# Design review: a minibinder against a Comamonas DUF1367 family protein

The target is a DUF1367 family protein from Comamonas, possibly a single domain of it.

Target sequence: MAGIQIVRNPSVQASPADRDVAMRVLLGHIDGLGEDNRKSWRRFLRRLLALEPGGIVEINTKQARLGWYHRKHMALELAFFNTQDKFPQFDRFRDWLKLGAGHVDWVPTINGMVPLPKSTSYSSMEQGEMERFHGHFVDFMRTDYAGTTLWPHLSQTQRIDMVEGILGGFDE

Starting binder: MKLLKALKAIAEHWEENIPSNPELGAEYKKLLKEFQAAIEKAEAKGKMTKEEKKELFRLSGKVSKLRRKMREAAQ

Predicted structure:
């Protein structure tokens, strides 16, 4: 999400009393989660109210990623990994599925654009990005290519049964 | 359950395709029997909880990990 630019309106004067009321009402409804965040949030609000006329502040927000969603997604990846022999290391399996899901940075090289897998760590992804990656991962695992790669010894029907069995087993 | 049929097919493939490794072959067969027994127990039950599914994948992971170890040691 692009930053939100906020400006102190140079044509409006707010009395100290009006500012105090606004702070009281706002903090009564929206405050920091925990002591450290309460301090930071209140400091930020005071800074906003102290802006010079015409002063500009940019605000960047990031929605907190749900830990259970990340754990569910990783459990699915591990379930796929634990049923196959193609990839001997989990990190190599993850690189492959990230490429298949399109979770990559495109890097220009002398040989053209090359995709590099991106991180999916808790600190590197917001919830919306994680949800999109999860969807692309599911789509990729449902391709004929993915099933053939992971289980070349199974029939196509058995591959479908594996994929849907794994995916269904962790949603409920 | 469709998942159990697929896991059974994997277990059958693993039983038929034992990695060459004289030191670990007995351990492999024992672990694979454990996995097969867990599949058969789940089939007889007709239902699995979420935790039971996780346990089946943990057993599958142990077999898969031992298969990788057997292949690496043979190099």
């Amino acid at each position: 999400m692009a930053g939100i630019q906020i400006v102190r309106n140079p044509s409006v004067q707010a009395s100290p009393a009006d500012r105090d009321v606004a702070m009281r009402v706002l903090l009564g409804h929206i405050d920091g989660l925990g002591e450290d965040n309460r301090k930071s949030w209140r400091r930020f609000l005071r800074r906003l109210l102290a802006l010079e006329p015409g002063g500009i502040v940019e605000i960047n927000t990031k929605q907190a990623r749900l830990g259970w969603y990340h754990r569910k997604h990783m459990a699915l990846e591990l379930a796929f990994f634990n049923t196959q022999d193609k990839f001997p290391q989990f990190d190599r399996f993850r690189d492959w599925l990230k490429l298949g899901a399109g979770h990559v940075d495109w890097v220009p090289t002398i040989n053209g654009m090359v995709p590099l897998p991106k991180s999916t760590s808790y600190s590197s992804m917001e919830q919306g990005e994680m949800e999109r990656f999860h969807g692309h991962f599911v789509d990729f695992m449902r391709t004929d290519y993915a099933g053939t790669t992971l289980w070349p010894h199974l029939s196509q029907t058995q591959r479908i049964d594996m994929v849907e069995g794994i995916l269904g087993g962790f949603d409920e | 359950m469709k998942l159990l049929k697929a896991l059974k097919a994997i277990a059958e493939h693993w039983e038929e395709n034992i990695p060459s490794n004289p030191e670990l072959g007995a351990e492999y067969k024992k672990l694979l029997k454990e996995f097969q027994a867990a599949i058969e127990k789940a089939e007889a039950k007709g239902k699995m909880t979420k935790e039971e599914k996780k346990e089946l994948f943990r057993l599958s992971g142990k077999v898969s990990k031992l298969r990788r170890k057997m292949r690496e040691a043979a190099q």

All structures and binding changes here are computed predictions, not laboratory measurements.

## Helices 1 and 3 of the binder

Round 1. With A6T and R67Q in place, the binder is predicted to fall far short of the starting design. Originally, Ala6 on helix 1 rests against the target's Asp161 and Met162, and Arg67 on helix 3 forms a salt bridge with its Asp85. The variant has no reliable placement, and either added bulk or lost charge could be responsible.

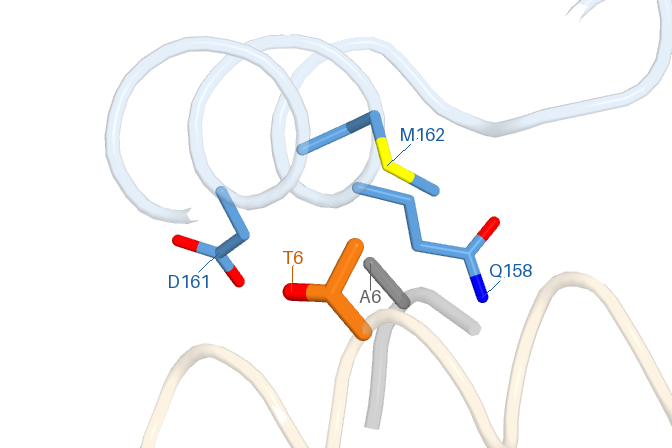
A6T beside the target's Gln158, Asp161 and Met162, with the old side chain gray, the new one orange and target residues blue. These views use one predicted model apiece and draw its polar contacts as dashes; the description keeps to bonds found in a majority of the models.

Round 2. The modelled interface after L3F is far more stable. Leu3 touches only the target's Gly165, while phenylalanine also reaches Met162, and the binder's Lys53 gains a hydrogen bond to the Gly165 backbone. Glycine leaves a helix surface exposed, which a flat ring probably covers well. This becomes the running best.

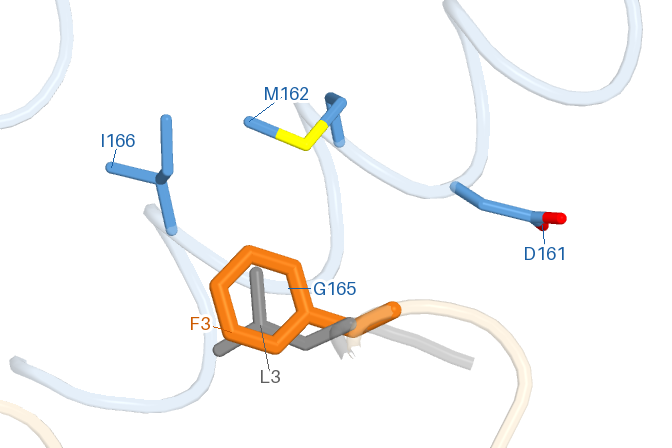
L3F with the target's Asp161, Met162, Gly165 and Ile166.

Round 3. If the binder undergoes A6E and R71A, its complex is expected to form much less readily. Ala6 sits against the target's Gln158 and Met162, and Arg71 pairs with its Asp85; the variant finds no convincing position. Glutamate may be crowded or repelled by the target's nearby Asp161, but the arginine is removed too.

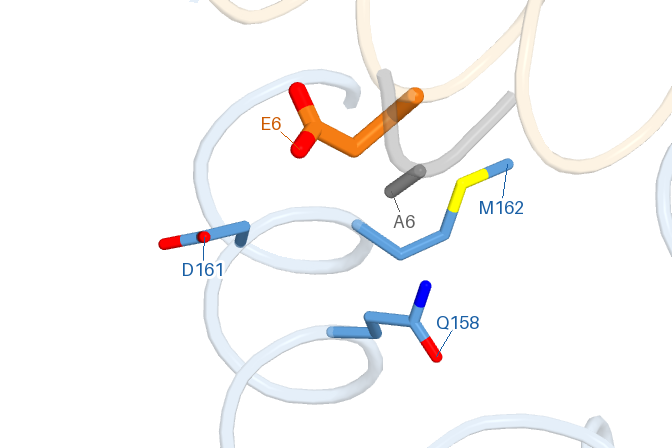
A6E with the target's Gln158, Asp161 and Met162.

Round 4. Predicted binding by the F3M and F57M variant trails that of the running best. Met3 adds the target's Ile166 to its contacts. Met57 keeps the target's Ala79, Thr83 and Ile166 but loses Phe170. Rigid rings may suit these nonpolar patches better than flexible chains, though neither swap is isolated.

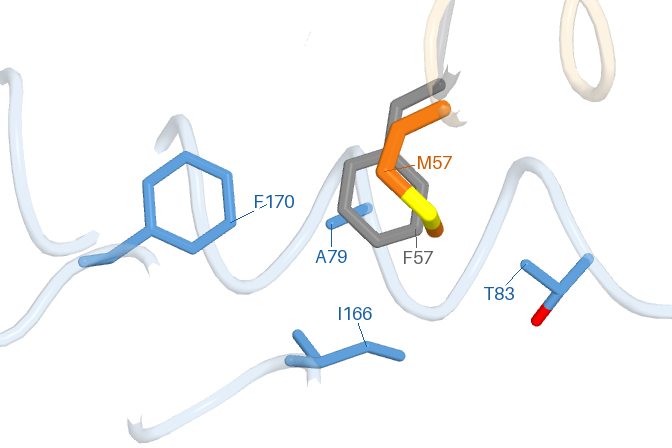
F57M with the target's Ala79, Thr83, Ile166 and Phe170.

Round 5. With K2G and N21A in place, the binder is predicted to outperform the running best, and both swaps are carried forward. Lys2 lies against the target's Asp161, which glycine only grazes. Binder position 21, in a loop, has no lasting target contact either way. The contacts do not explain the gain.

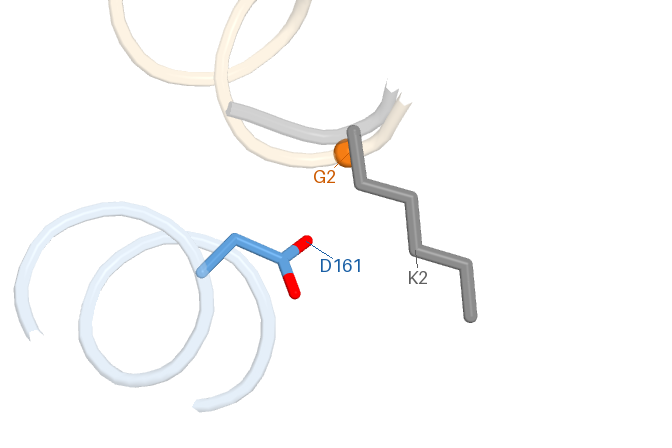
K2G with the target's Asp161.

## Around the target's Asn82, Asp85 and His153, and the binder's loop

Round 6. The modelled interface after S60R is far less stable. Ser60 on helix 3 only brushes the target's Asn82 and Thr83, yet with arginine the binder no longer docks convincingly. There may be too little room for a long, positively charged chain.

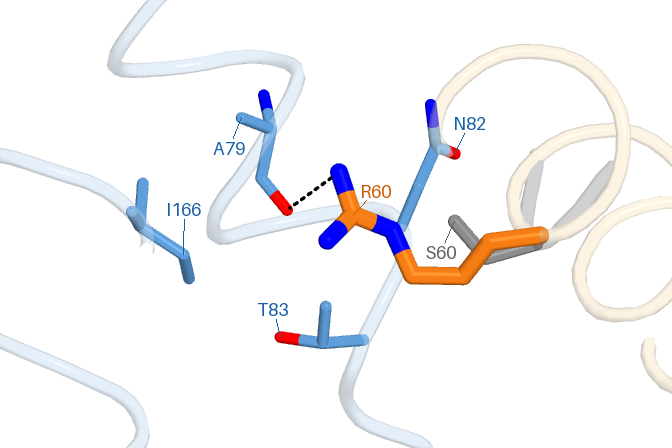
S60R with the target's Ala79, Asn82, Thr83 and Ile166.

Round 7. If the binder undergoes H13Y and R68K, its complex is expected to form less readily. Tyr13 keeps histidine's contact with the target's His153. Lys68 still lies on the target's Phe81 and Pro88 and adds a hydrogen bond to its Gln84 backbone. With these contacts preserved, the cause of the decline is unclear.

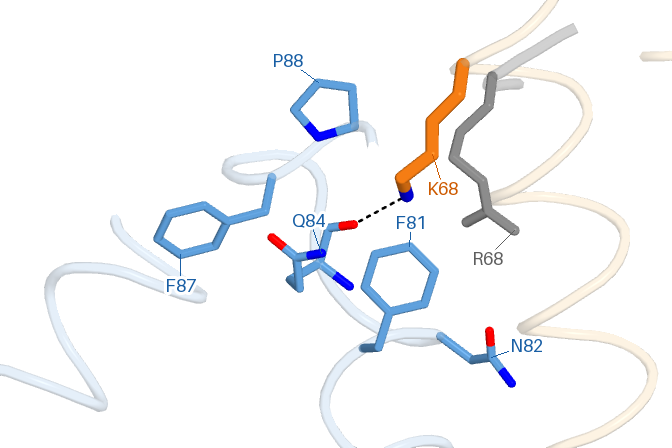
R68K with the target's Phe81, Asn82, Gln84, Phe87 and Pro88.

Round 8. Predicted binding by the M48K and T49K variant resembles that of the running best, which is retained. Neither loop position engages the target consistently before or after, which probably explains why the added charge matters little.

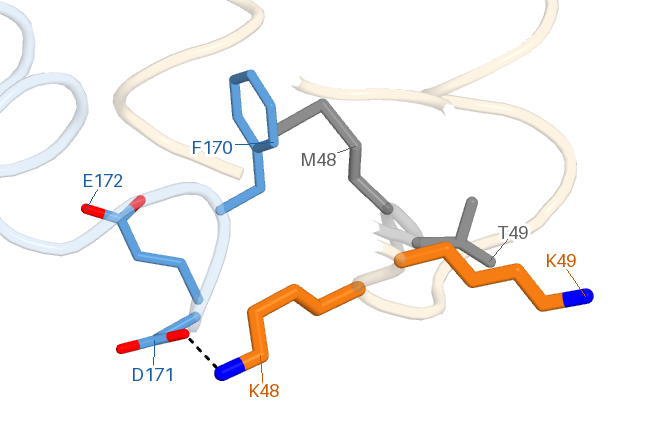
M48K and T49K with the target's Phe170, Asp171 and Glu172.

Round 9. With M48N and R67Y in place, the binder is predicted to underperform the running best by a wide margin. Position 48 remains out of contact. Tyr67 touches the target's Asp85 but cannot replace arginine's salt bridge, the likely cost. Other contacts shift too: the binder's Lys53 loses the target's Gly165 and Gly169, while its Lys50 gains a hydrogen bond to the target's Asp171 backbone.

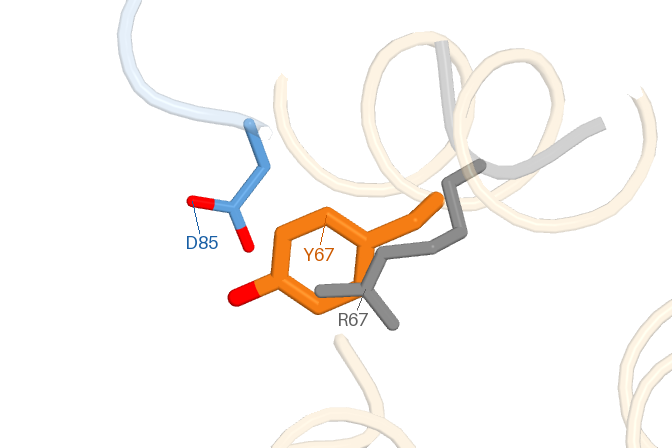
R67Y with the target's Asp85.

## Helix 1 over the target's Met162

Round 10. The modelled interface after L7Y and I10E is about as stable as before, so neither is kept. Tyr7 adds the target's Thr83 to leucine's Met162 contact. Ile10 touches the target's Trp151, Leu154 and Met162; glutamate keeps Met162 and hydrogen-bonds to His153. The new contacts may offset the lost nonpolar packing.

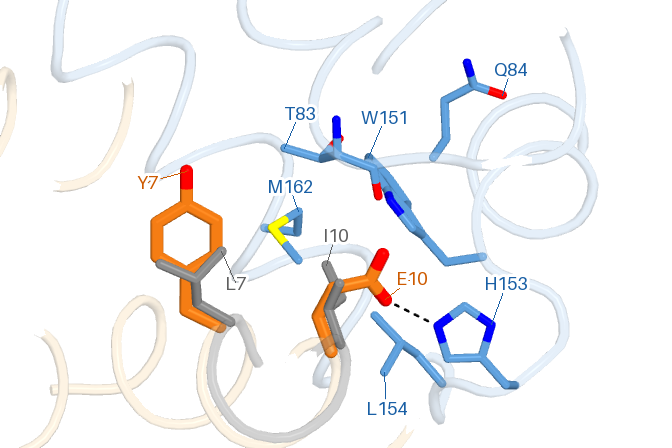
I10E and L7Y with the target's Thr83, Trp151, His153, Leu154 and Met162.

Round 11. If the binder undergoes I10L, its complex is expected to form about as readily, and the running best stands. Leucine stays on the target's Met162 but exchanges Trp151 and Leu154 for Thr83, apparently an even trade between similarly sized side chains.

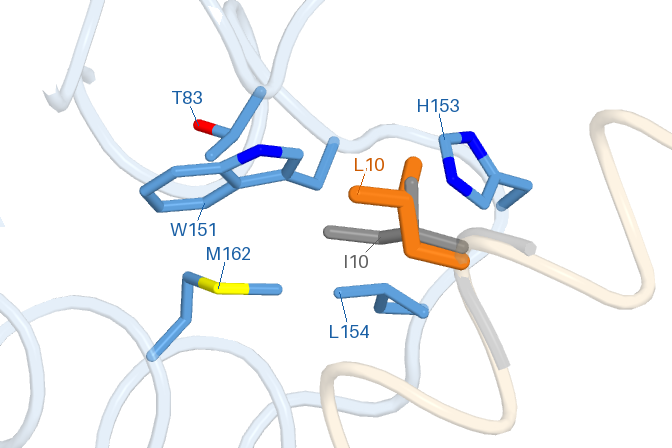
I10L with the target's Thr83, Trp151, Leu154 and Met162.

Round 12. Predicted binding by the F3W and L7V variant lags far behind that of the running best. Trp3 keeps the target's Gly165 but loses Met162, which Val7 still touches. Tryptophan may be too large to settle as phenylalanine does, or the shorter valine may cover Met162 poorly.

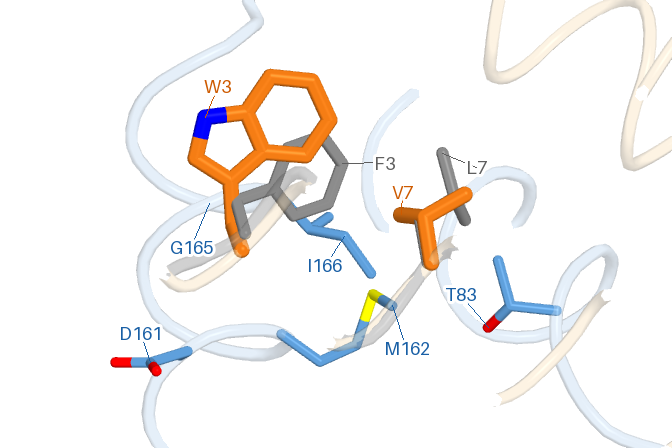
F3W and L7V with the target's Met162, Gly165 and Ile166.

## Along helix 3 and across to helix 1

Round 13. With S60D and R71K in place, the binder is predicted to match the running best, which stays. Asp60 settles against the target's Asn82, which serine only brushes, and Lys71 preserves the salt bridge to its Asp85. Position 60 seems to accept a short acid where it rejects arginine.

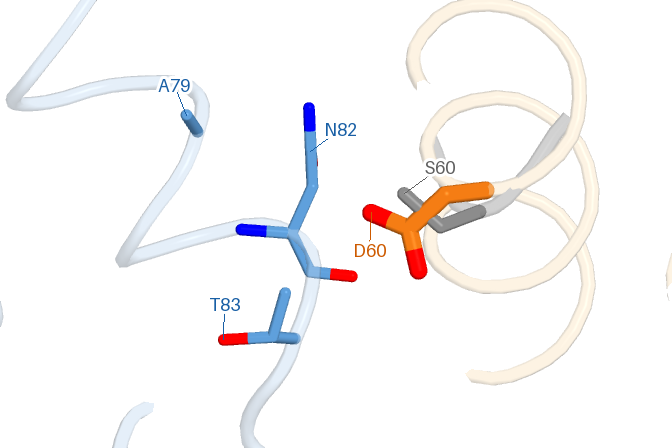
S60D with the target's Ala79, Asn82 and Thr83.

Round 14. The modelled interface after K54R and R71F is about as stable as before, and neither swap is adopted. Binder position 54 makes no persistent contact either way. Phe71 gives up the salt bridge and hardly reaches the target's Asp85, suggesting that this bridge is dispensable while the binder keeps Arg67.

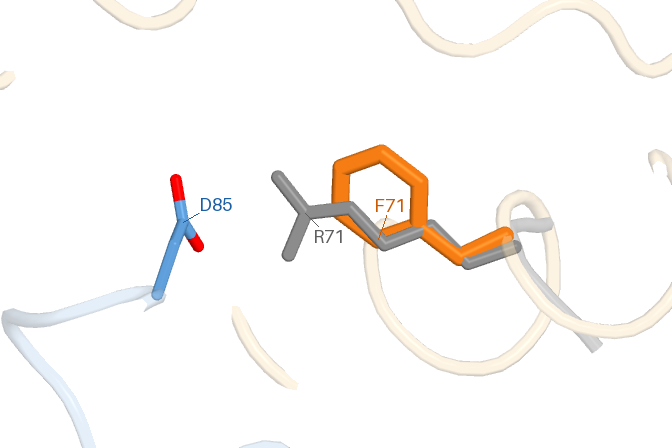
R71F with the target's Asp85.

Round 15. If the binder undergoes I10L and K53Y, its complex is expected to form more readily, making this the running best. Leu10 repeats its round 11 contacts, which were neutral alone, so tyrosine probably supplies the gain. Lys53 touches the target's Gly169 and hydrogen-bonds to its Gly165 backbone; Tyr53 drops that bond and covers Gly168 and Gly169, another ring over glycines. The binder's Phe3 also gains the target's Ile166, and Phe57 its Gly169.

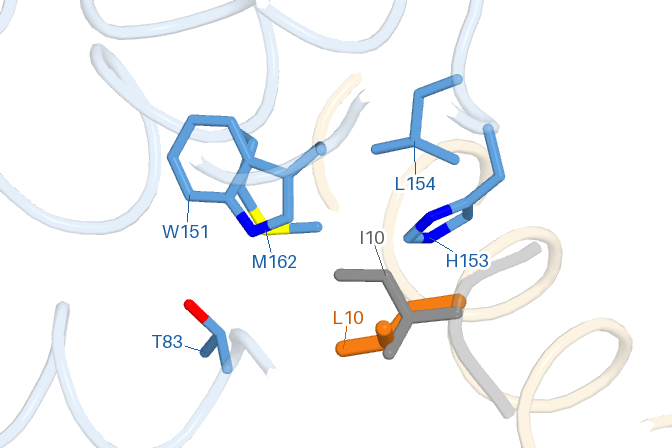
I10L with the target's Thr83, Trp151, Leu154 and Met162.

Round 16. Predicted binding by the R67Y variant trails far behind that of the running best. The salt bridge to the target's Asp85 again becomes a simple touch, and the binder's Tyr53 loses the target's Gly168. New backbone hydrogen bonds from the binder's Ser60 and Ser64 do not compensate. This lone swap supports the inference that position 67 needs its charge.

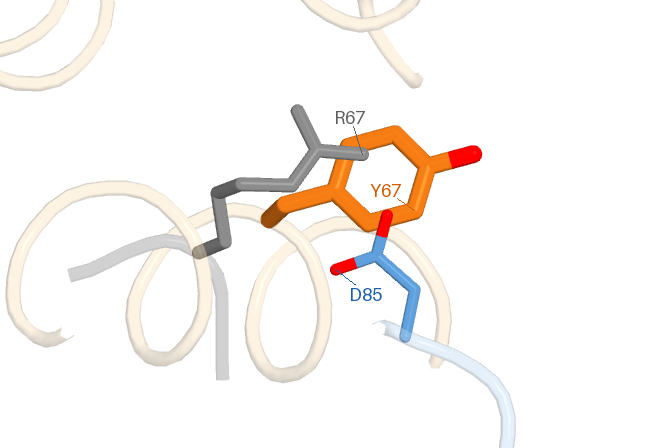
R67Y with the target's Asp85.

Round 17. With L7Q and K50Q in place, the binder is predicted to underperform the running best. Leu7 rests on the target's Met162, which polar glutamine merely skims. Gln50 trades lysine's hydrogen bond to the target's Asp171 backbone for bonds to those of Gly169 and Glu172. Looser packing or less positive charge near these acids could be the cause.

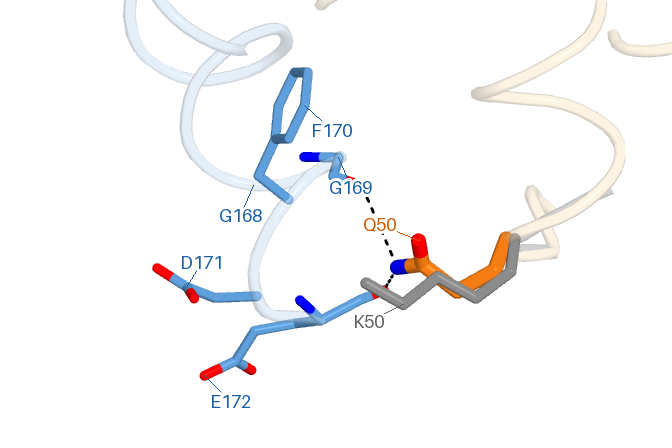
K50Q with the target's Gly169, Asp171 and Glu172.

Round 18. The modelled interface after Y53D is less stable. Aspartate loses the target's Gly168 and scarcely meets Gly169, which the binder's Phe57 also loses. A short acid probably cannot cover this surface as tyrosine or even lysine does.

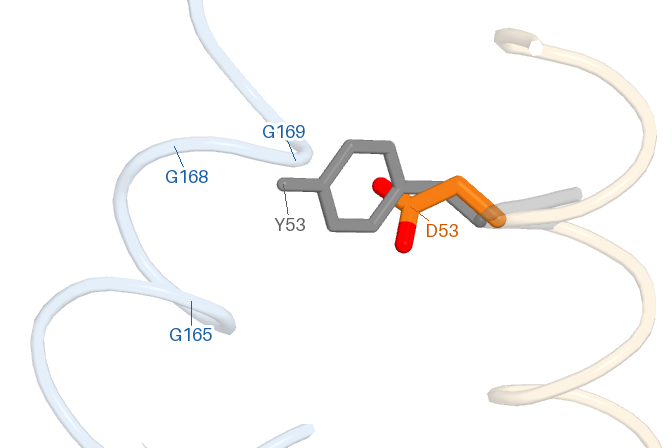
Y53D with the target's Gly165, Gly168 and Gly169.

## What the target wants

The best design overall comes from round 15 and carries K2G, L3F, I10L, N21A and K53Y. It is predicted to bind far better than the start, with a confidently modelled interface.

Best design: MGFLKALKALAEHWEENIPSAPELGAEYKKLLKEFQAAIEKAEAKGKMTKEEYKELFRLSGKVSKLRRKMREAAQ

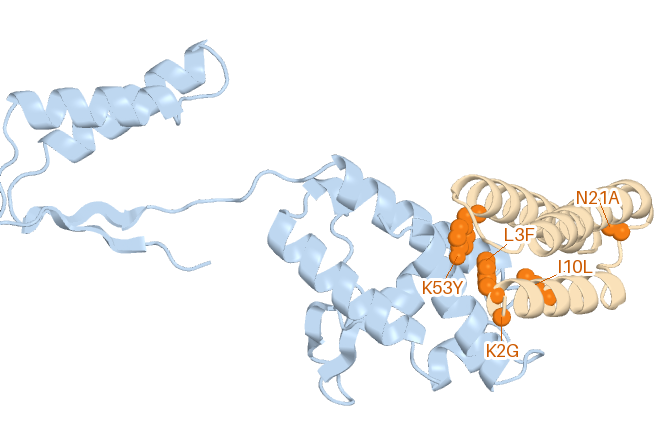
The whole final complex, with the target pale blue, the binder pale orange and side chains that differ from the start as orange spheres.

The predictions favor aromatic cover for the target's glycine-rich helix: the binder's Phe3 over Met162, Gly165 and Ile166, Tyr53 over Gly168 and Gly169, and Phe57 against Ala79, Ile166 and Phe170. They also favor Arg67 paired with the target's Asp85. The binder's Arg71 is more negotiable, as are position 10 and loop positions 48 and 49.

Paired swaps suggest, less firmly, keeping binder position 6 small, position 7 substantial and largely nonpolar, and His13, Lys50 and Arg68 unchanged. Single swaps argue against arginine at 60, tyrosine at 67 and aspartate at 53, while tryptophan at 3 and methionine at 3 or 57 remain suspect.